# Tuning a minibinder against an ArsR family regulator

The target was a transcriptional regulator from Sulfobacillus, a member of the ArsR family of DNA-binding proteins. Its binding site combined helical surfaces with loops and a stretch near the C terminus. The binder was a helical miniprotein of 94 residues.

Target sequence: MTTEEVSILFKALSDQTRLRMVTLLSRREYCNCEFVSIFGISQPAISRHIARLKEARLIHERRPGQWIYYSLNPSTWDRLPSFSQILEDLGQHDAVILRTVDQAPGCPVPDHERH

Starting binder sequence: QSEEDVEDLIDDAYMLKFNMMSSEWARREAREKLKDEEDKRKFEKLAKEYAKLMEKAEELADDEPEELKKVEKAIDEKYKEIKRLLEEILRRLR

Predicted structure:
Amino acid sequence: MTTEEVSILFKALSDQTRLRMVTLLSRREYCNCEFVSIFGISQPAISRHIARLKEARLIHERRPGQWIYYSLNPSTWDRLPSFSQILEDLGQHDAVILRTVDQAPGCPVPDHERH
Amino acid sequence: QSEEDVEDLIDDAYMLKFNMMSSEWARREAREKLKDEEDKRKFEKLAKEYAKLMEKAEELADDEPEELKKVEKAIDEKYKEIKRLLEEILRRLR
């Protein structure tokens, strides 16, 4: 990776929320609504964080039918094996991450499934 | 257009609010499920305005928290307009 590419990555990850987002994504896919629940901030704020991660090519968006899911971008993270170790360490010690792993936050289900 | 179709669109608006569904998908569903051309035009306009507000939020820098607050309020108001439109349509069917 070039110095410029690494600089862009660090700028994207200089925020605690975005760092926690990629740590969670290293374990499974998430949707926007789950991040809203986990971090307790507005949906537009989560979308802004997602946009910054997408701009840095750190995450992918997948749209199966009507749903939108996010995952780590393997073409970026496969070039960063040492940084992946940092995410693993965060996952073992960060209180927000540990609490999230113990819970199963879902996205809100459509109303027609509740009837 | 049945009550069920309009209820599905209310669910879509909720999913749009949580960015679980794209604006393009929600607009396509509305074109297929609504029959009144004026209702279709109103929904299309509101959904496009919603998408533009989300784009504004996504473009803001980390050091613009007051501007983000303004956009968040506008997004919330736009969601309420979409929900109100769909609830009015549902009322006409009942």

All structures were computed, and each outcome came from comparing predicted interfaces, with nothing measured. Each candidate was made by editing the incumbent, the best design so far, and its edits were carried forward only if it took the incumbent's place.

## The charged patch and the first helix

The first candidate carried D62L, and the modelled interaction got weaker. Asp62, in the loop between the binder's third and fourth helices, had formed a salt bridge with the target's Arg18 while lying near the like charge of the target's Asp15. With leucine, the model could not place the binder reliably. The salt bridge was probably worth more than any relief from repulsion.

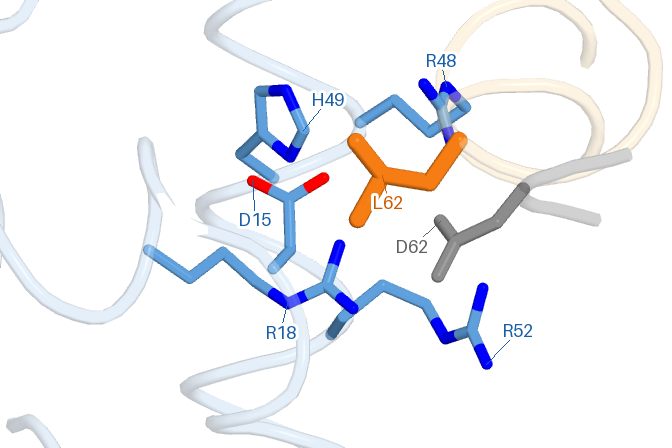
D62L laid onto the earlier design's pose, with the old side chain gray, the new one orange, and target residues including Asp15, Arg18 and Arg48 blue. Throughout, dashed lines are the polar contacts of just the one model drawn; some don't hold up in repeat predictions, and the text doesn't count them.

F18K and M54H together made the design less likely to bind, by the model. In the binder's first helix, Phe18 had rested against the target's Cys33, and in its third, Met54 had covered the target's Gln43 and Pro44. No dependable pose emerged. Making hydrophobic contacts polar plausibly hurt, though neither edit was tested alone.

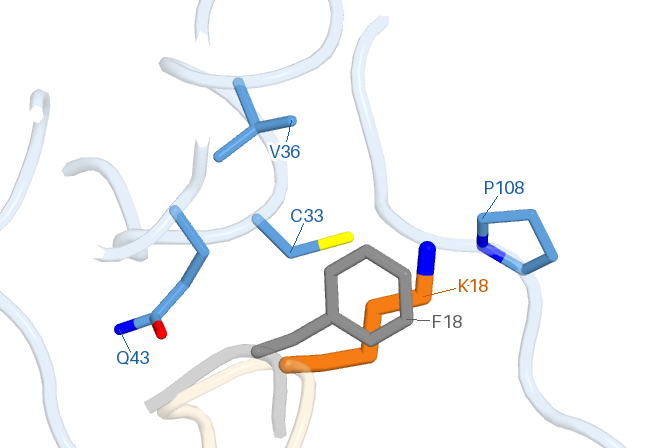
F18K with the target's Cys33, Val36, Gln43 and Pro108.

With P65E, the modelled interaction got stronger, and this candidate became the incumbent. Pro65, at the start of the binder's fourth helix, had made no lasting target contact, whereas glutamate formed a salt bridge with the target's Arg48. Elsewhere, the binder's Tyr14 gained the target's Val109 and Pro110, and the binder's Met20 left the target's Pro108. The new charge pair seemed the likeliest source of the gain.

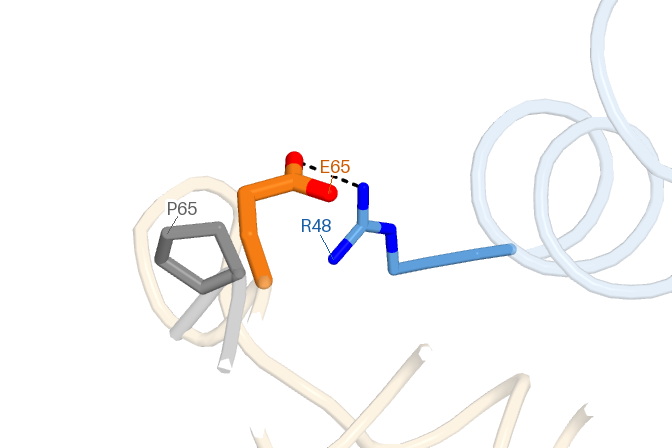
P65E with the target's Arg48.

E7N left predicted binding about the same and was not kept. Glu7, in the binder's first helix, had lain against the target's His112 and shared a hydrogen bond with it involving the backbone. Asparagine held no steady contact, which suggested that this attachment contributed little.

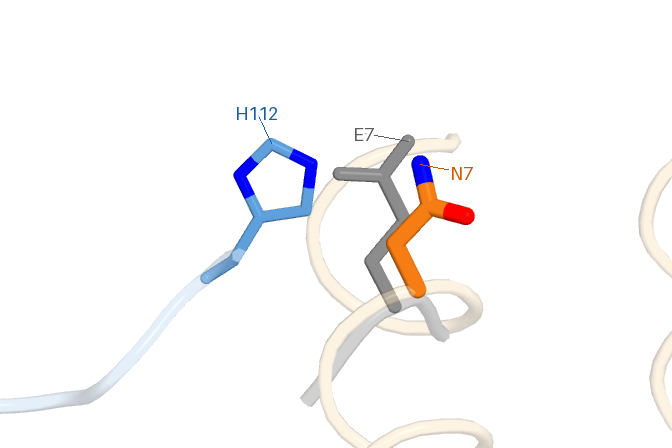
E7N with the target's His112.

## The third helix and the binder's loops

The A57Y candidate was expected to be a much weaker binder. Ala57, in the binder's third helix, had sat against the target's Pro44, and with tyrosine the model found no convincing arrangement. Alanine offers only a methyl group, so an aromatic ring probably could not fit in the same space.

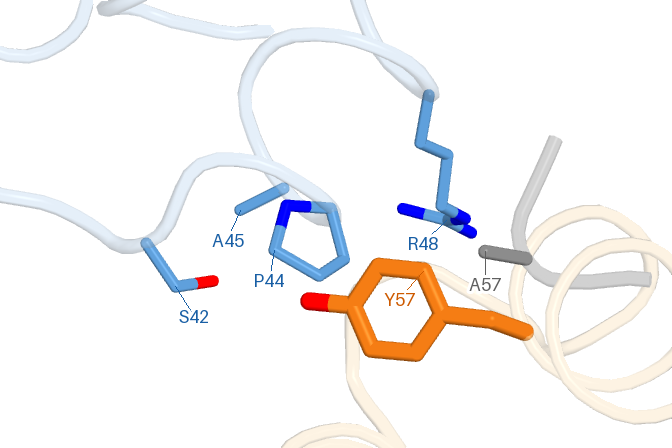
A57Y with the target's Ser42, Pro44, Ala45 and Arg48.

Pairing S22W with E59D made little difference to the modelled interaction. The binder's loop residue Ser22 had grazed the target's Arg63, Gln66 and Ile68, and Glu59 in its third helix had brushed the target's Arg52. Neither replacement kept a steady contact, and the pose shifted. The binder's Tyr14 lost the target's Pro108 to Pro110, while the binder's Asp8 and Asp12 reached the target's His112 and the binder's Met15 met the target's Pro108. These changes may have cancelled out.

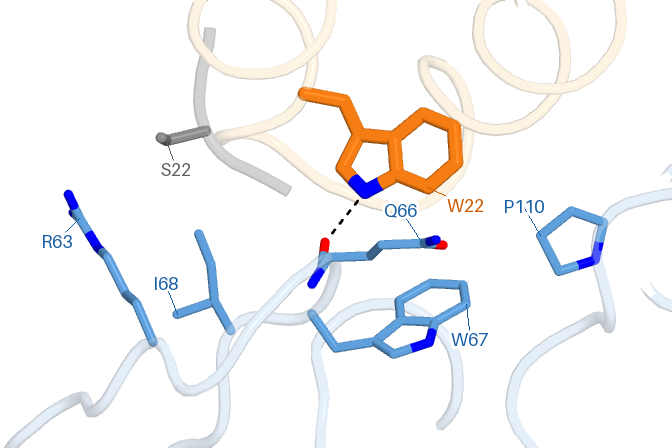
S22W with the target's Arg63, Gln66, Trp67, Ile68 and Pro110.

A57I with A61Q left the design far less likely to bind, by the model. The binder's Ile57 still met the target's Pro44, but its loop residue Gln61 only skimmed the target's Arg48, with which Ala61 had made a backbone hydrogen bond. That arginine switched its salt bridge from the binder's Glu65 to Asp62, and the binder's Met54 lost the target's Gln43 and Pro44. Extra bulk may have displaced these neighbours, although each edit's share was unknown.

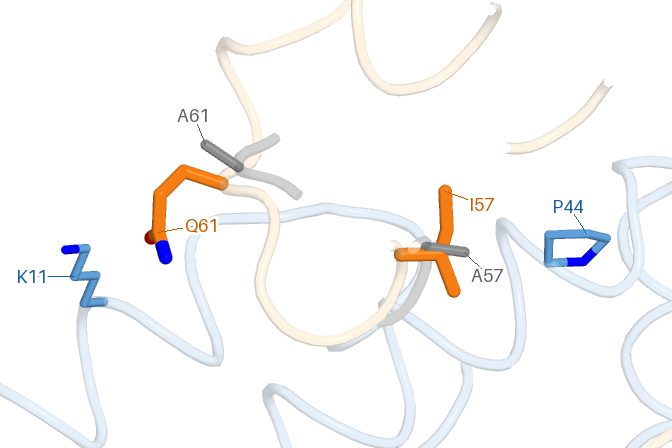
A57I and A61Q with the target's Lys11 and Pro44.

After N19H, the modelled interaction was essentially unchanged. Asn19, in the loop after the binder's first helix, had contacted the target's Asn32 and Gln43 and hydrogen bonded to its Tyr70. Histidine retained the target's Asn32 and Gln43 and added its Ile68, but lacked the hydrogen bond, which therefore looked dispensable.

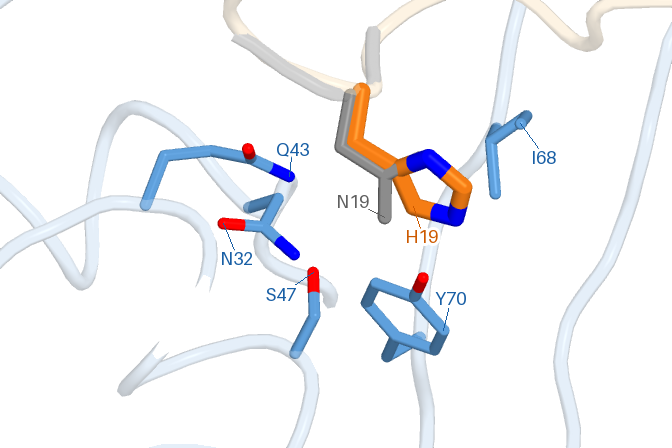
N19H with the target's Asn32, Gln43, Ile68 and Tyr70.

A57L weakened the modelled interaction greatly. Where the binder's alanine had fitted against the target's Pro44, leucine gave no trustworthy pose. Aromatic and aliphatic replacements had now both fared badly, pointing to size as the likely problem: a hydrophobic contact does not always have room to grow.

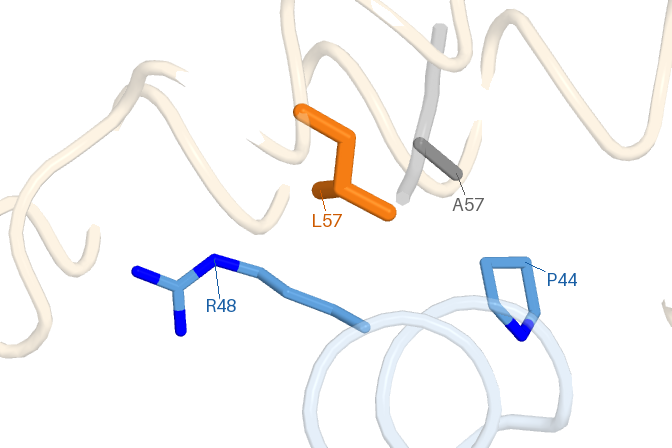
A57L with the target's Pro44 and Arg48.

The S22V candidate was about as likely to bind as the incumbent, by the model. In place of serine's glancing contacts, valine settled against the target's Arg63 and Ile68 and made a backbone-to-backbone hydrogen bond with its Gln66. However, the binder's Met15 lost that glutamine, and its Tyr14 lost the target's Val109 and Pro110. The local gain was apparently paid for elsewhere.

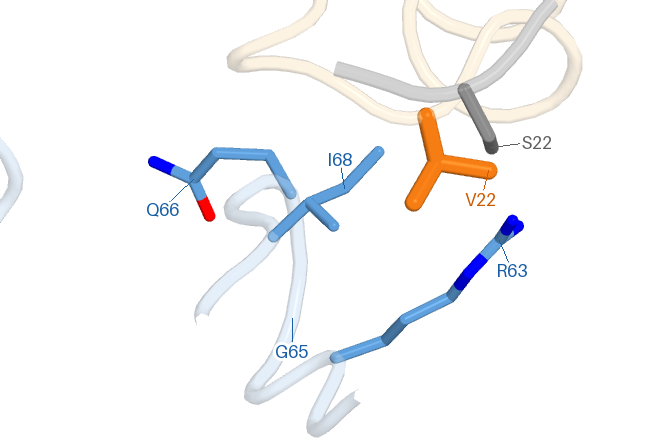
S22V with the target's Arg63, Gly65, Gln66 and Ile68.

## The fourth helix and the loop before it

L68Q produced no clear change in predicted binding. Leu68, in the binder's fourth helix, had covered the target's Pro44 and Ala45, while glutamine leaned on the target's Arg48. The binder's Asp62 gained a salt bridge to that arginine, but its Met54 left the target's Gln43, and its Leu60 and Ala61 lost backbone hydrogen bonds to the target's Arg52 and Arg48. The exchange appeared roughly even, and leucine stayed.

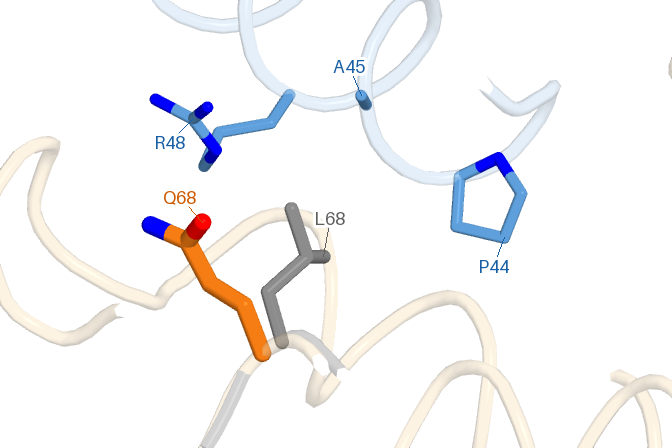
L68Q with the target's Pro44, Ala45 and Arg48.

With D62I, the design was expected to be a far weaker binder. The edit removed the binder carboxylate that paired with the target's Arg18, and the model no longer settled on a pose. As with leucine, a hydrophobic side chain seemed poorly suited to this charged patch. The contacts did not explain why isoleucine cost more.

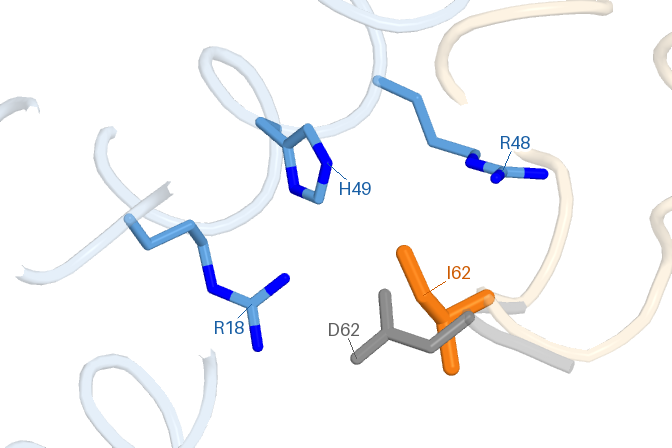
D62I with the target's Arg18, Arg48 and His49.

## The first helix and the interface loops

N19G made the modelled interaction much stronger and gave a new incumbent. The binder's Gly19 only brushed the target's Asn32, Gln43 and Ile68, giving up asparagine's closer packing and its hydrogen bond to the target's Tyr70. The binder's Met20 also lost its backbone hydrogen bond with the target's Ile68, so contacts alone did not explain the gain. Glycine may have relieved crowding, or allowed a backbone turn that both asparagine and histidine found costly.

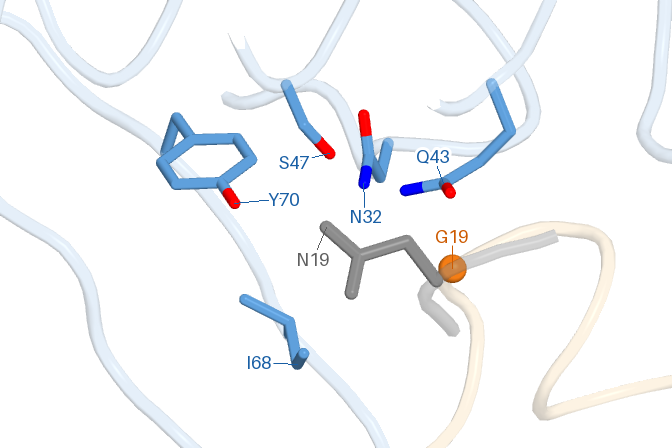
N19G with the target's Asn32, Gln43, Ile68 and Tyr70.

K17R and F18W together made the design more likely to bind, by the model, and both first-helix edits were carried forward. The binder's Arg17 grazed the target's Gln43, as lysine had, and also its Pro44. The binder's Trp18 kept the contact that phenylalanine by then had with the target's Pro108, added the target's Val36, and hydrogen bonded to the target's Cys33 backbone to backbone. Nearby, the binder's Met20 reached the target's Cys31 and recovered its backbone bond with the target's Ile68. The larger ring plausibly suited this hydrophobic surface, but no candidate separated the edits.

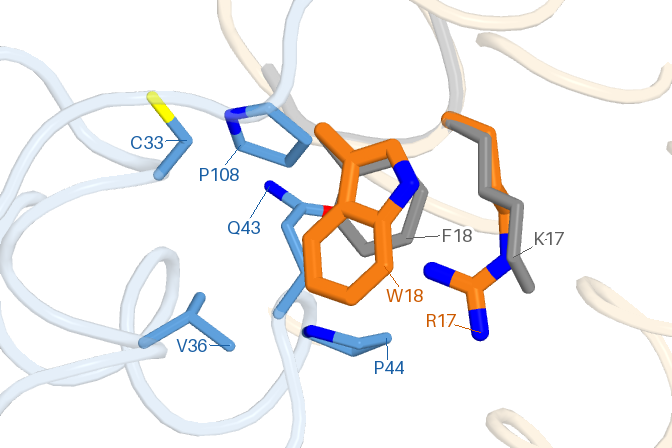
F18W and K17R with the target's Cys33, Val36, Gln43, Pro44 and Pro108.

D8E left the modelled interaction much as it was, and the incumbent stood. Neither acid engaged the target steadily from this spot in the binder's first helix. The binder's Asp11 was no longer close to the like charge of the target's Glu113, with no evident benefit.

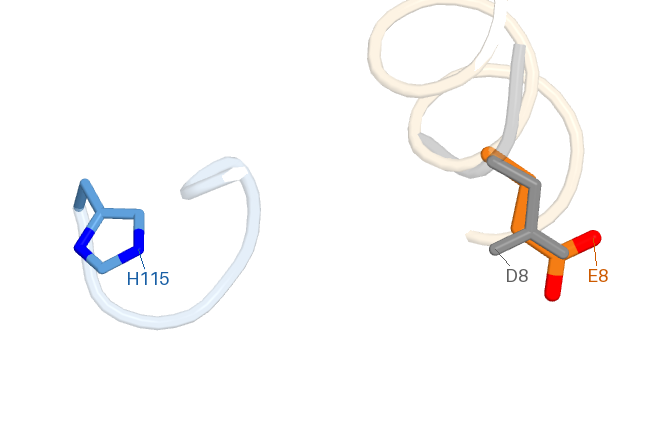
D8E with the target's His115.

The E64Y candidate was far less likely to bind, by the model. Glu64, in the loop before the binder's fourth helix, had made only faint contact with the target's Arg48, yet the tyrosine variant could not be placed with confidence. So light a contact did not account for the loss. The acid may have helped through longer-range attraction or by supporting the loop's shape.

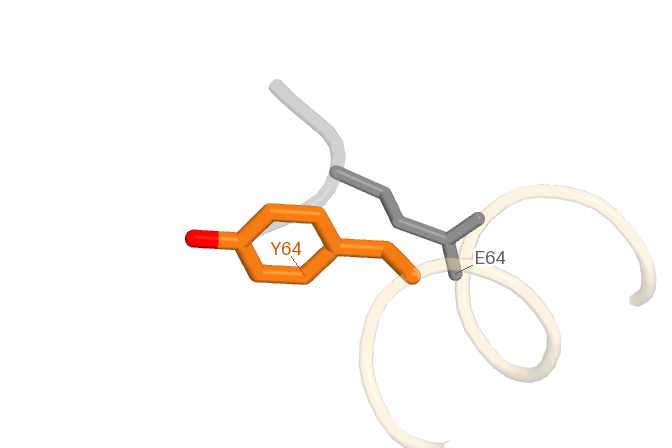
E64Y, with no target residue close enough to be drawn.

Combining I10S and Y14F made the modelled interaction much weaker. In the binder's first helix, Ile10 had skimmed the target's His112, and Tyr14 had lain against the target's Pro108 and Pro110. Neither replacement held a steady contact. The binder's Trp18 also lost its backbone bond with the target's Cys33, and the binder's Met20 left the target's Cys31. Serine may have unsettled the helix, or the tyrosine hydroxyl may have helped position the ring; the paired edits left this open.

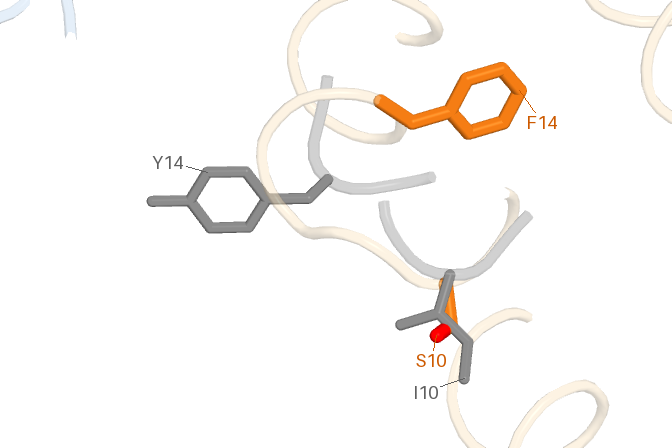
Y14F and I10S, with the old binder laid onto the new pose and no target residue near enough to be drawn.

E7D with M21H was expected to give a weaker binder. Asp7, in the binder's first helix, lost glutamate's faint contact with the target's His112, while the binder's loop residue His21 met the target's Gln66 as methionine had. The binder's Met15 and Met20 lost the target's Gln66 and Cys31, respectively. The earlier tolerance of E7N made disturbed loop packing a reasonable guess, though M21H was never tried alone.

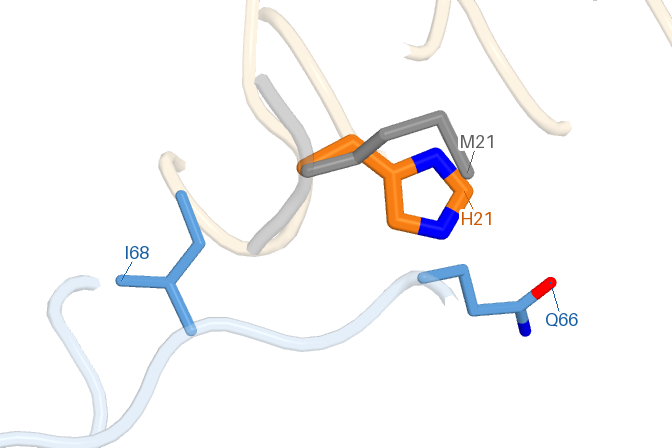
M21H with the target's Gln66 and Ile68.

## The whole interface

The best design overall carried K17R, F18W, N19G and P65E. It was expected to be a much stronger binder than the starting design, and its interface was predicted with confidence.

Final binder sequence: QSEEDVEDLIDDAYMLRWGMMSSEWARREAREKLKDEEDKRKFEKLAKEYAKLMEKAEELADDEEEELKKVEKAIDEKYKEIKRLLEEILRRLR

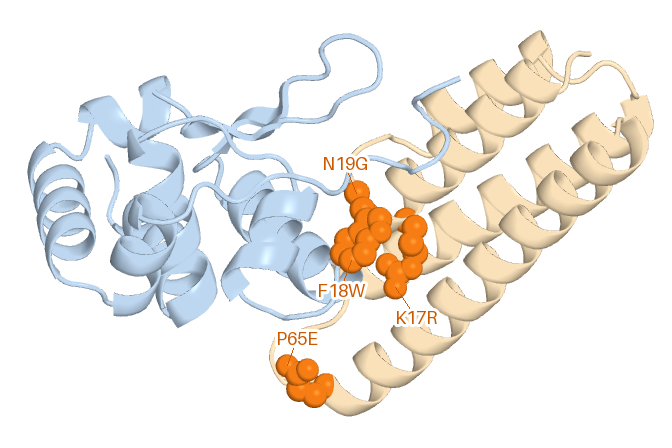
The whole final complex, with the target pale blue, the binder pale orange, and side chains that differ from the start as orange spheres.

At the target's charged patch, the predictions favored acids, with the binder's Asp62 facing the target's Arg18, its Glu65 facing the target's Arg48, and its Glu64 retained nearby. Against the target's Pro44, they favored a small alanine at binder position 57, with the binder's Met54, Leu68, Glu72 and Ile75 gathered around the same proline.

Along the target's Val36, Pro108 and Pro110, the favored binder presented the aromatic rings of Tyr14 and Trp18, the latter introduced alongside Arg17. Its next loop did best with glycine at position 19, while its Met15, Met20, Met21 and Trp25 covered the target's loop from Gly65 to Ile68. The edits tried at binder positions 7, 8, 22, 59 and 68 brought no predicted gain.

The predictions argued against bulk at binder position 57, aliphatic side chains at 62 and tyrosine at 64. With less certainty about which edit mattered, they also disfavored the pairs F18K with M54H, I10S with Y14F, and E7D with M21H.